# Changing a minibinder against a Massilia DUF4124 protein

The target is a DUF4124 domain-containing protein from Massilia.

Target sequence: MVRMLVVLASLVACAQVSSQTVYKCSANGKVTYGEQPCSAGAQATLDVPPPPPPDPELKERLARQKALADSLEKDRREAQVQAATAARPAAAARPSPQMQRCEKLRLQLRWAEEDLRKAAGPATEALRLKAQRQAEAMAVECQR

Starting binder: SEIEEFREEMEDWIDDLRDLKEDDPEAAKRIAKRMKEFLGYYIAQNEQELSPEESKELFSLLEAFKEIEKQ

Folding the sequences together gives this model.
Amino acid sequence: MVRMLVVLASLVACAQVSSQTVYKCSANGKVTYGEQPCSAGAQATLDVPPPPPPDPELKERLARQKALADSLEKDRREAQVQAATAARPAAAARPSPQMQRCEKLRLQLRWAEEDLRKAAGPATEALRLKAQRQAEAMAVECQR
Amino acid sequence: SEIEEFREEMEDWIDDLRDLKEDDPEAAKRIAKRMKEFLGYYIAQNEQELSPEESKELFSLLEAFKEIEKQ
Repeated sequence: MVRMLVVLASLVACAQVSSQTVYKCSANGKVTYGEQPCSAGAQATLDVPPPPPPDPELKERLARQKALADSLEKDRREAQVQAATAARPAAAARPSPQMQRCEKLRLQLRWAEEDLRKAAGPATEALRLKAQRQAEAMAVECQR
Repeated sequence: SEIEEFREEMEDWIDDLRDLKEDDPEAAKRIAKRMKEFLGYYIAQNEQELSPEESKELFSLLEAFKEIEKQ
């Protein structure tokens, strides 16, 4: 009985800060924000996300991830400068993040199509839909 | 893409918080702190899904939330 009441109180406290809605009100070129729905003008809602789960290693992981990304970008930039000073402009450009995402999507689509070719019975329709959705994602990211 | 959509949503949040700061600076600071924590968690959870360039873009948005939080 008492332990359940303490747990309920803790859950209520977390729920009170978990998420909240802020209303963005636009009228006569003026924007205001409040916790109540707009009385006049255009209304948009902003849903503040809840706090993330506790992660005591989060700061260290972010620092390592940032250092790696910065180091890879520095290496890429230095390689571009070296290539520009030493070689003809015909040297291949470094793949952009979009090109990297595009190549990943191409691979995923190939696997989905292979799975579809091997499919039999009721799974076939689900696999066909998956391949179609991946082809649509690829078309957007690869820009035809 | 899902990551590009998320990035654009974070940029919209930064714009909204800069506007909110004029009406309620304490609320803008509190929400910017929450968005900083949310974005940091997202970057760490999606380490394998993010390219180095995408990570750099999201880290720049993390700095923007930190700036709003400090003002």

All structures and outcomes here are computed predictions, and none has been tested in the laboratory.

## Round 1: Lys56His and Phe59Ser

In the presence of Lys56His and Phe59Ser, predicted binding appears diminished relative to the starting design, our first baseline. In binder helix 3, His56 trades an awkward proximity to target Arg77 for a hydrogen bond to Asp70 and contact with Glu73. However, Phe59 lies against target Leu62, Gln65 and Lys66, whereas serine only grazes Lys66. Losing the ring plausibly outweighs any gain.

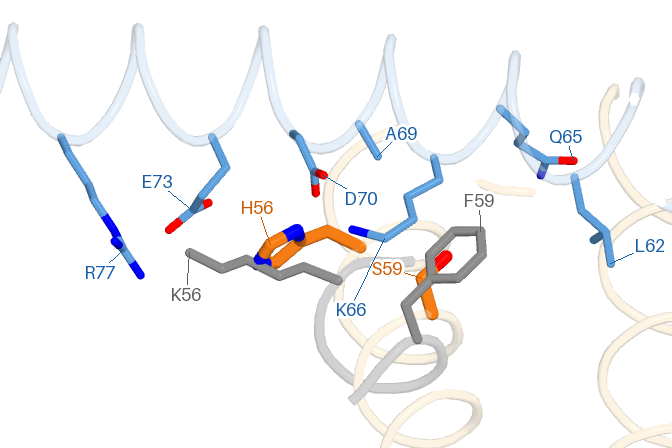
Lys56His and Phe59Ser near target Leu62, Lys66 and Asp70, with old side chains gray, new ones orange and target residues blue. Throughout, dashed lines are the polar contacts of just the one model drawn; only those that persist from model to model count as bonds in the text.

## Round 2: Arg34Met and Phe59Met

If Arg34Met and Phe59Met were made, binding would be expected to suffer severely. Arg34, in binder helix 2, lies along target Val48, Pro49 and Pro51 and hydrogen-bonds to the Pro49 backbone. The methionines remove both its charged tip and the binder's Phe59 ring. No reliable pose emerges, so contacts cannot apportion the damage.

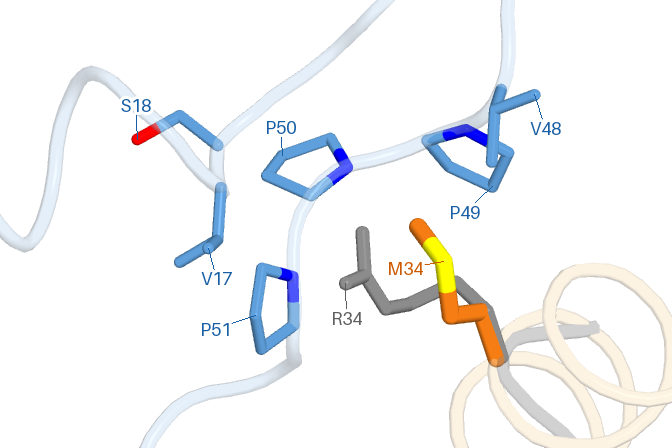
Arg34Met, overlaid on the baseline pose, near target Val48, Pro49 and Pro51.

## Round 3: Ala44Val

For the Ala44Val variant, predicted affinity holds about steady. Alanine in binder helix 2 just brushes target Leu58, Arg61, Leu62 and Gln65, while the larger valine settles against the first three. The fuller contact brings no evident benefit, and alanine stays.

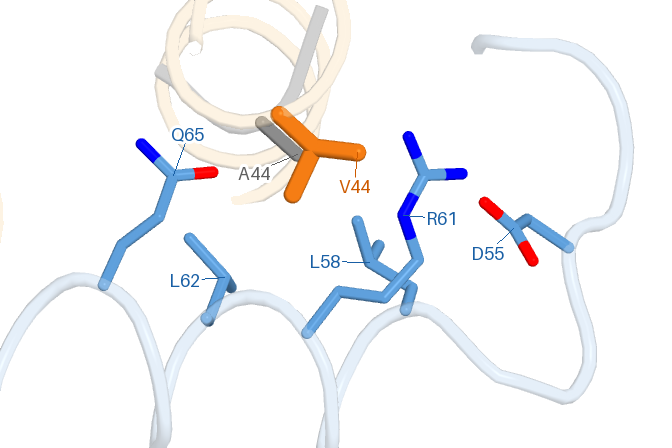
Ala44Val beside target Leu58, Arg61, Leu62 and Gln65.

## Round 4: Arg34Ile and Met35Leu

With Arg34Ile and Met35Leu in place, the binder is predicted to underperform the baseline. Leu35 preserves methionine's contact with target Pro49. Ile34 still meets target Val48 and Pro51 but loses Pro49, including the backbone hydrogen bond, and binder Tyr41 leaves target Pro53. A looser hold on this proline-rich loop may be responsible, though neither change is isolated.

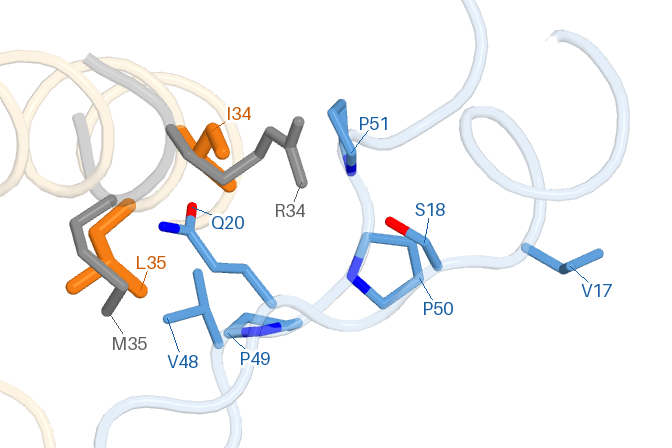
Arg34Ile and Met35Leu beside target Val48, Pro49 and Pro51.

## Round 5: Glu54Asp and Phe59Tyr

The variant carrying Glu54Asp and Phe59Tyr has lower predicted affinity than the baseline. Glu54, in binder helix 3, has no persistent target partner, so suspicion falls on tyrosine's added hydroxyl, which may fit poorly near target Leu62. The pose is too uncertain to confirm this.

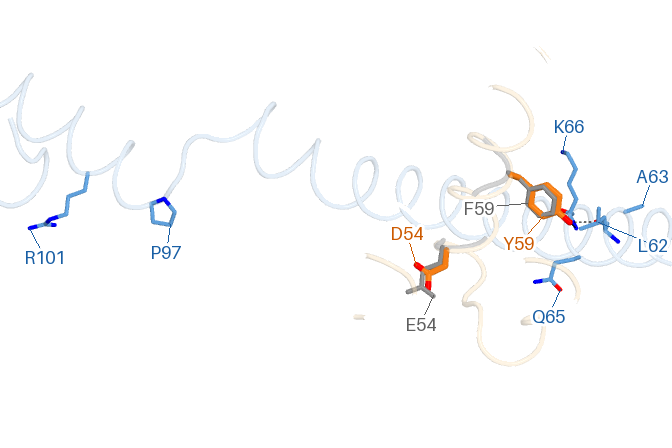
Phe59Tyr and Glu54Asp with target Leu62, Gln65, Lys66 and Arg101.

## Round 6: Glu53Ile

In the presence of Glu53Ile, modelled binding appears essentially unaffected. Glu53 in binder helix 3 sits near the similarly charged target Glu73. Isoleucine removes that pairing but finds no lasting contact, suggesting that any repulsion costs little. The starting design remains the baseline.

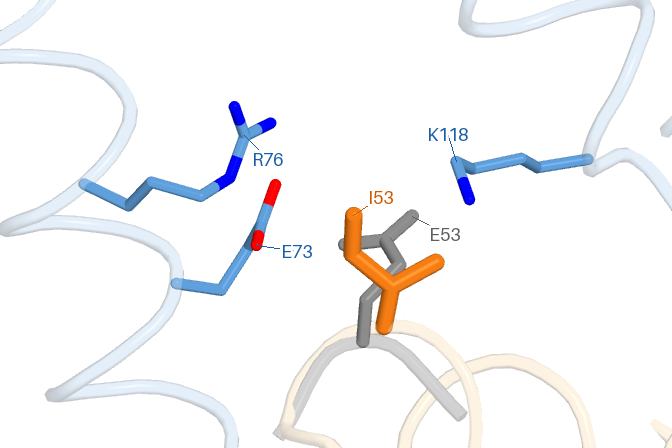
Glu53Ile near target Glu73 and Arg76, with the old binder overlaid on the new pose.

## Round 7: Ala27Phe

If Ala27Phe were made, binding would be expected to improve. Alanine, early in binder helix 2, makes no consistent target contact, but phenylalanine reaches target Val22, Gly34 and Glu35. Binder Leu20 also gains target Val22, and binder Ile31 gains target Gln20. Covering this strand surface apparently outweighs bringing binder Asp24 near the acidic target Glu35. Phe27 joins the baseline.

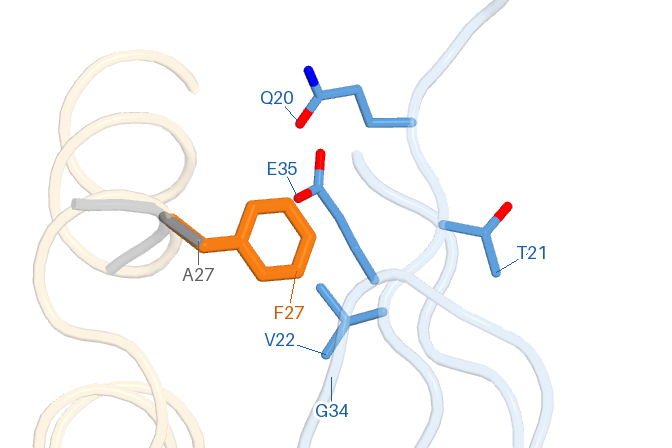
Ala27Phe beside target Val22, Gly34 and Glu35.

## Round 8: Asp16Ile and Ile31Val

For the variant with Asp16Ile and Ile31Val, predicted affinity improves. In binder helix 1, Ile16 gives up a salt bridge to target Lys24 and a hydrogen bond to Tyr33, but still rests on Tyr33 and Leu46. The binder's smaller Val31 keeps target Val22 and Val48 while releasing Gln20.

Nearby, binder Trp13 gains target Val22 as binder Leu20 loses it, and binder Asp23 loses its hydrogen bond to the target Tyr33 backbone. This patch may prefer nonpolar cover to a carboxylate that is costly to dehydrate, although either change could be responsible. Both are carried forward.

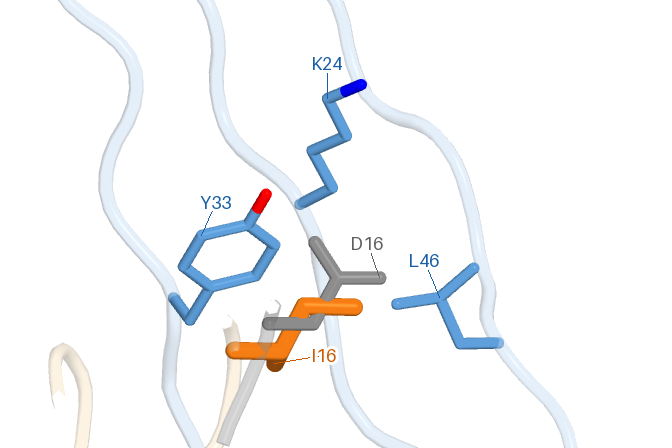
Asp16Ile beside target Lys24, Tyr33 and Leu46.

## Round 9: Ile16Met and Phe27Ser

With Ile16Met and Phe27Ser in place, the binder is predicted to fall far below the baseline. Met16 keeps target Tyr33 and Leu46 and adds Val22. Ser27 hydrogen-bonds to target Glu35 but abandons Val22 and Gly34. The pose shifts, and binder Trp13 loses target Val22. Given round 7, the missing ring is the likelier cause, though methionine may contribute.

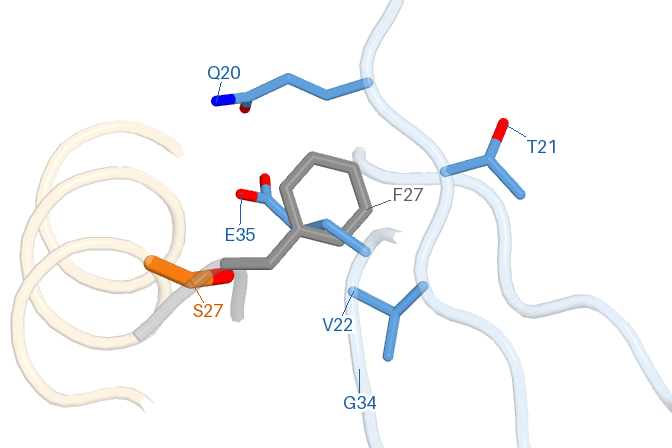
Phe27Ser beside target Val22, Gly34 and Glu35.

## Round 10: Ile43Leu and Lys56Leu

The variant carrying Ile43Leu and Lys56Leu has higher predicted affinity than the baseline. Leu43, in binder helix 2, retains a backbone hydrogen bond to target Gln65 but loses Leu62. Where binder Lys56 touches target Glu73 and sits near the positive Arg77, leucine spreads across Ala69, Asp70 and Glu73. Binder Pro52 also gains target Ala69. Closer packing without the repulsion is a plausible explanation, but the changes are not separated, and both enter the baseline.

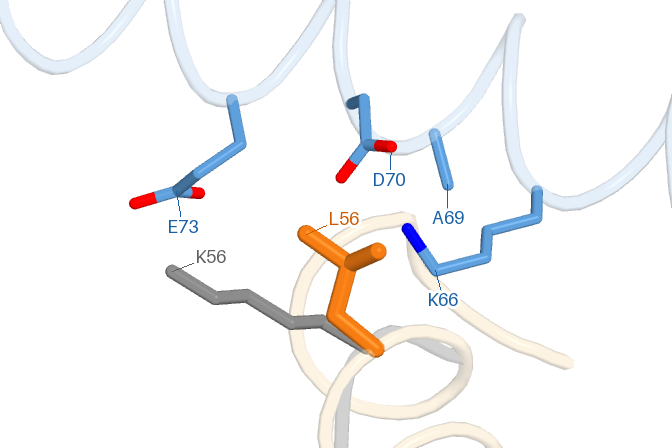
Lys56Leu near target Ala69, Asp70 and Glu73, with the old binder overlaid on the new pose.

## Round 11: Gln48Glu

In the presence of Gln48Glu, predicted binding appears little altered. Neither side chain at this position in binder helix 2 consistently engages the target, which probably explains the indifference to charge. Glutamine stays.

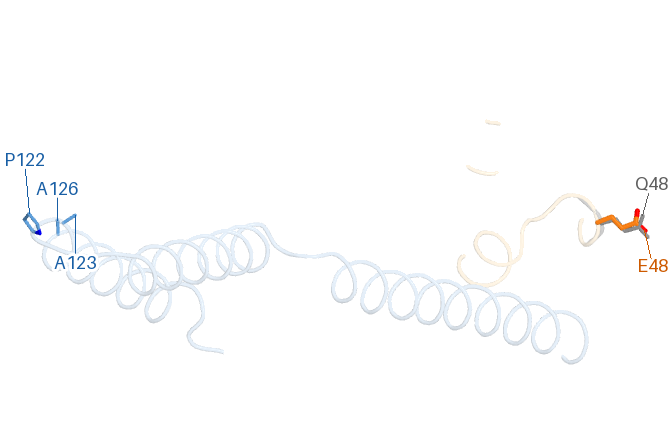
Gln48Glu with target Pro122, Ala123 and Ala126.

## Round 12: Asp23Thr

If Asp23Thr were made, binding would be expected to stay much the same. Asp23, in binder helix 1, has had no stable target partner since round 8, and threonine only skims target Tyr33. The change is not kept.

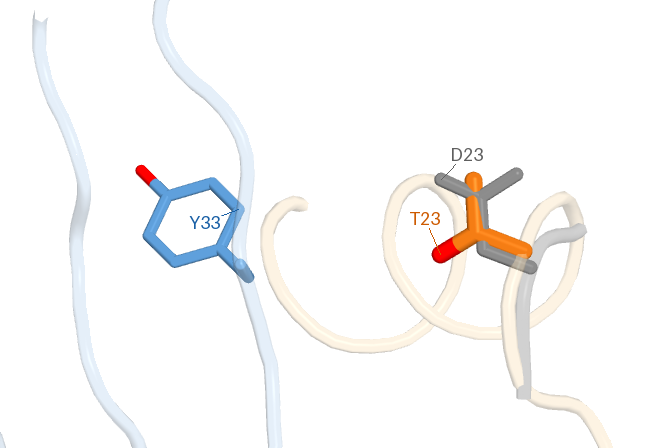
Asp23Thr beside target Tyr33.

## Round 13: Ala44Val

For Ala44Val on the current baseline, computed affinity again holds roughly steady. Valine firms up alanine's glancing contacts with target Leu58, Arg61 and Leu62, and binder Leu43 now reaches target Leu62. The contacts do not explain why this earns nothing, and the baseline stands.

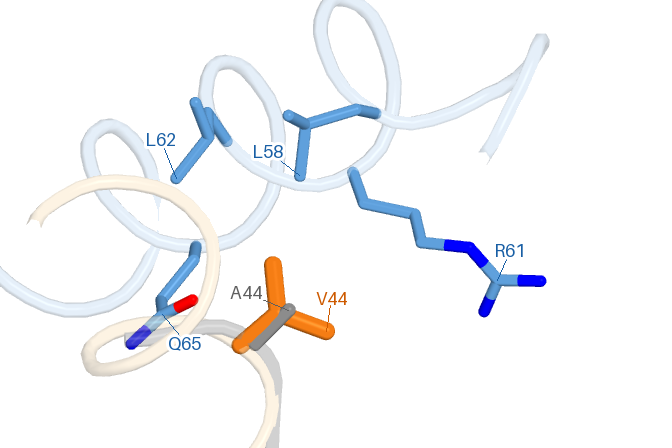
Ala44Val with target Leu58, Arg61 and Leu62.

## Round 14: Asp24Ile

With Asp24Ile in place, the binder is predicted to roughly match the baseline. This binder loop position sheds its charge near target Glu35 and meets Gly34, while binder Leu20 gains target Val22 and Gly34. However, binder Ile16 loses target Leu46, and binder Phe27 loses target Gly34. Gains and losses may cancel, and aspartate stays.

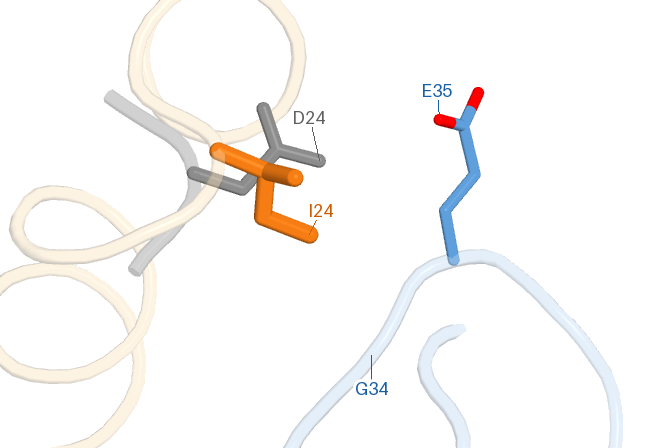
Asp24Ile beside target Gly34 and Glu35.

## Round 15: Gly40Glu and Ala44Val

The variant carrying Gly40Glu and Ala44Val has predicted affinity similar to the baseline. Both small residues in binder helix 2 scarcely reach the target, whereas Glu40 lies against target Leu58 and Leu62, and Val44 against target Arg61 and Leu62. Binder Leu43 gains target Leu62, but binder Trp13 loses target Val48. Extra bulk here again seems merely tolerated, and neither change is kept.

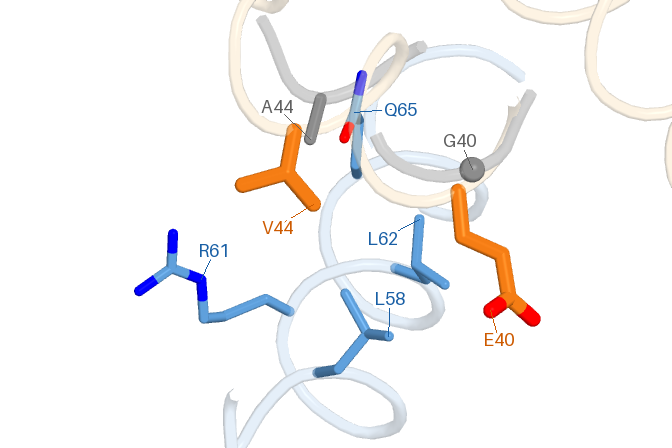
Ala44Val and Gly40Glu beside target Leu58, Arg61 and Leu62.

## Round 16: Asp24Ile and Leu56Ile

In the presence of Asp24Ile and Leu56Ile, modelled binding appears largely unaffected. The exchanges of round 14 recur, and binder Asp19 also loses target Tyr33. Binder Ile56 keeps target Ala69 and Glu73 but not Asp70, suggesting that either aliphatic side chain can serve. The baseline is retained.

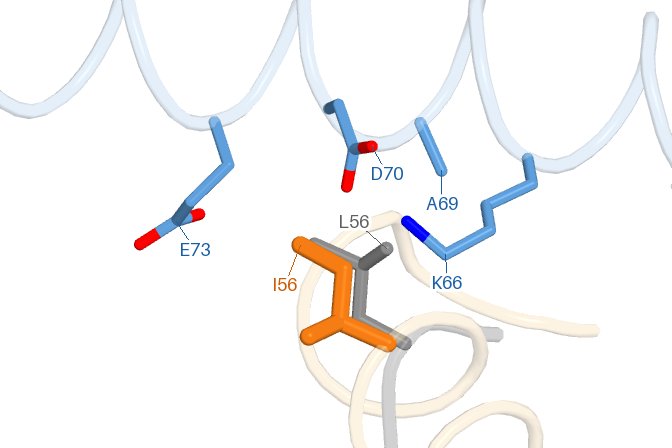
Leu56Ile beside target Ala69, Asp70 and Glu73.

## Round 17: Arg34Lys and Glu54Arg

If Arg34Lys and Glu54Arg were made, predicted binding would be practically untouched. Binder Lys34 loses arginine's hydrogen bonds to the target backbone at Ser18 and Pro49, and its contact with Pro51, but keeps Val48 and adds Gln20. Binder position 54 remains without a regular partner. Those hydrogen bonds therefore seem dispensable, at least with lysine here. Neither change is adopted.

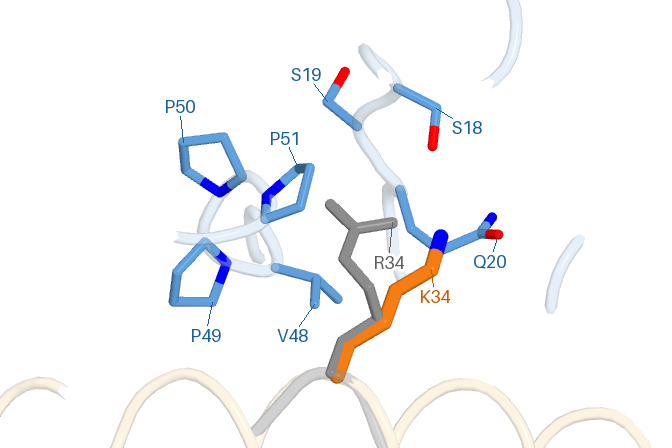
Arg34Lys beside target Ser18, Gln20, Val48 and Pro49.

## The final design and what the target favors

The best design comes from round 10 and carries Asp16Ile, Ala27Phe, Ile31Val, Ile43Leu and Lys56Leu. It is predicted to bind far better than the start, with a confidently modelled interface.

Final binder: SEIEEFREEMEDWIDILRDLKEDDPEFAKRVAKRMKEFLGYYLAQNEQELSPEESLELFSLLEAFKEIEKQ

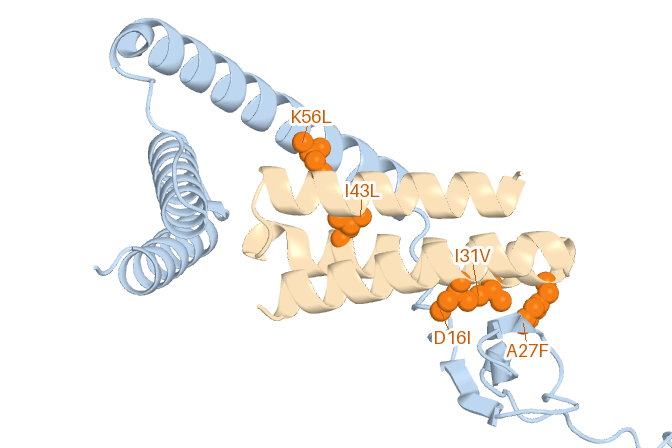
The final complex, with the target pale blue, the binder pale orange and side chains that differ from the start as orange spheres.

The predictions favor nonpolar cover over target Val22, Tyr33, Leu46 and Val48, supplied by binder Trp13, Ile16, Leu20, Phe27 and Val31. The ring at position 27 has the clearest support, since it helps as a lone change. Along the target's proline-rich loop, binder Met35, Phe38 and Tyr41 provide packing, and position 34 appears to suit a long, positive side chain.

Against the target helix from Leu62 to Glu73, the predictions favor phenylalanine at binder position 59 and leucine or isoleucine at 56, with the backbone at 43 hydrogen-bonded to target Gln65. Extra bulk at binder positions 40 and 44 offers no clear gain, nor does removing the acids at 24 and 53. Although the evidence comes from paired changes, the predictions argue against shrinking binder Phe27, making position 34 nonpolar, or replacing Phe59, even with tyrosine.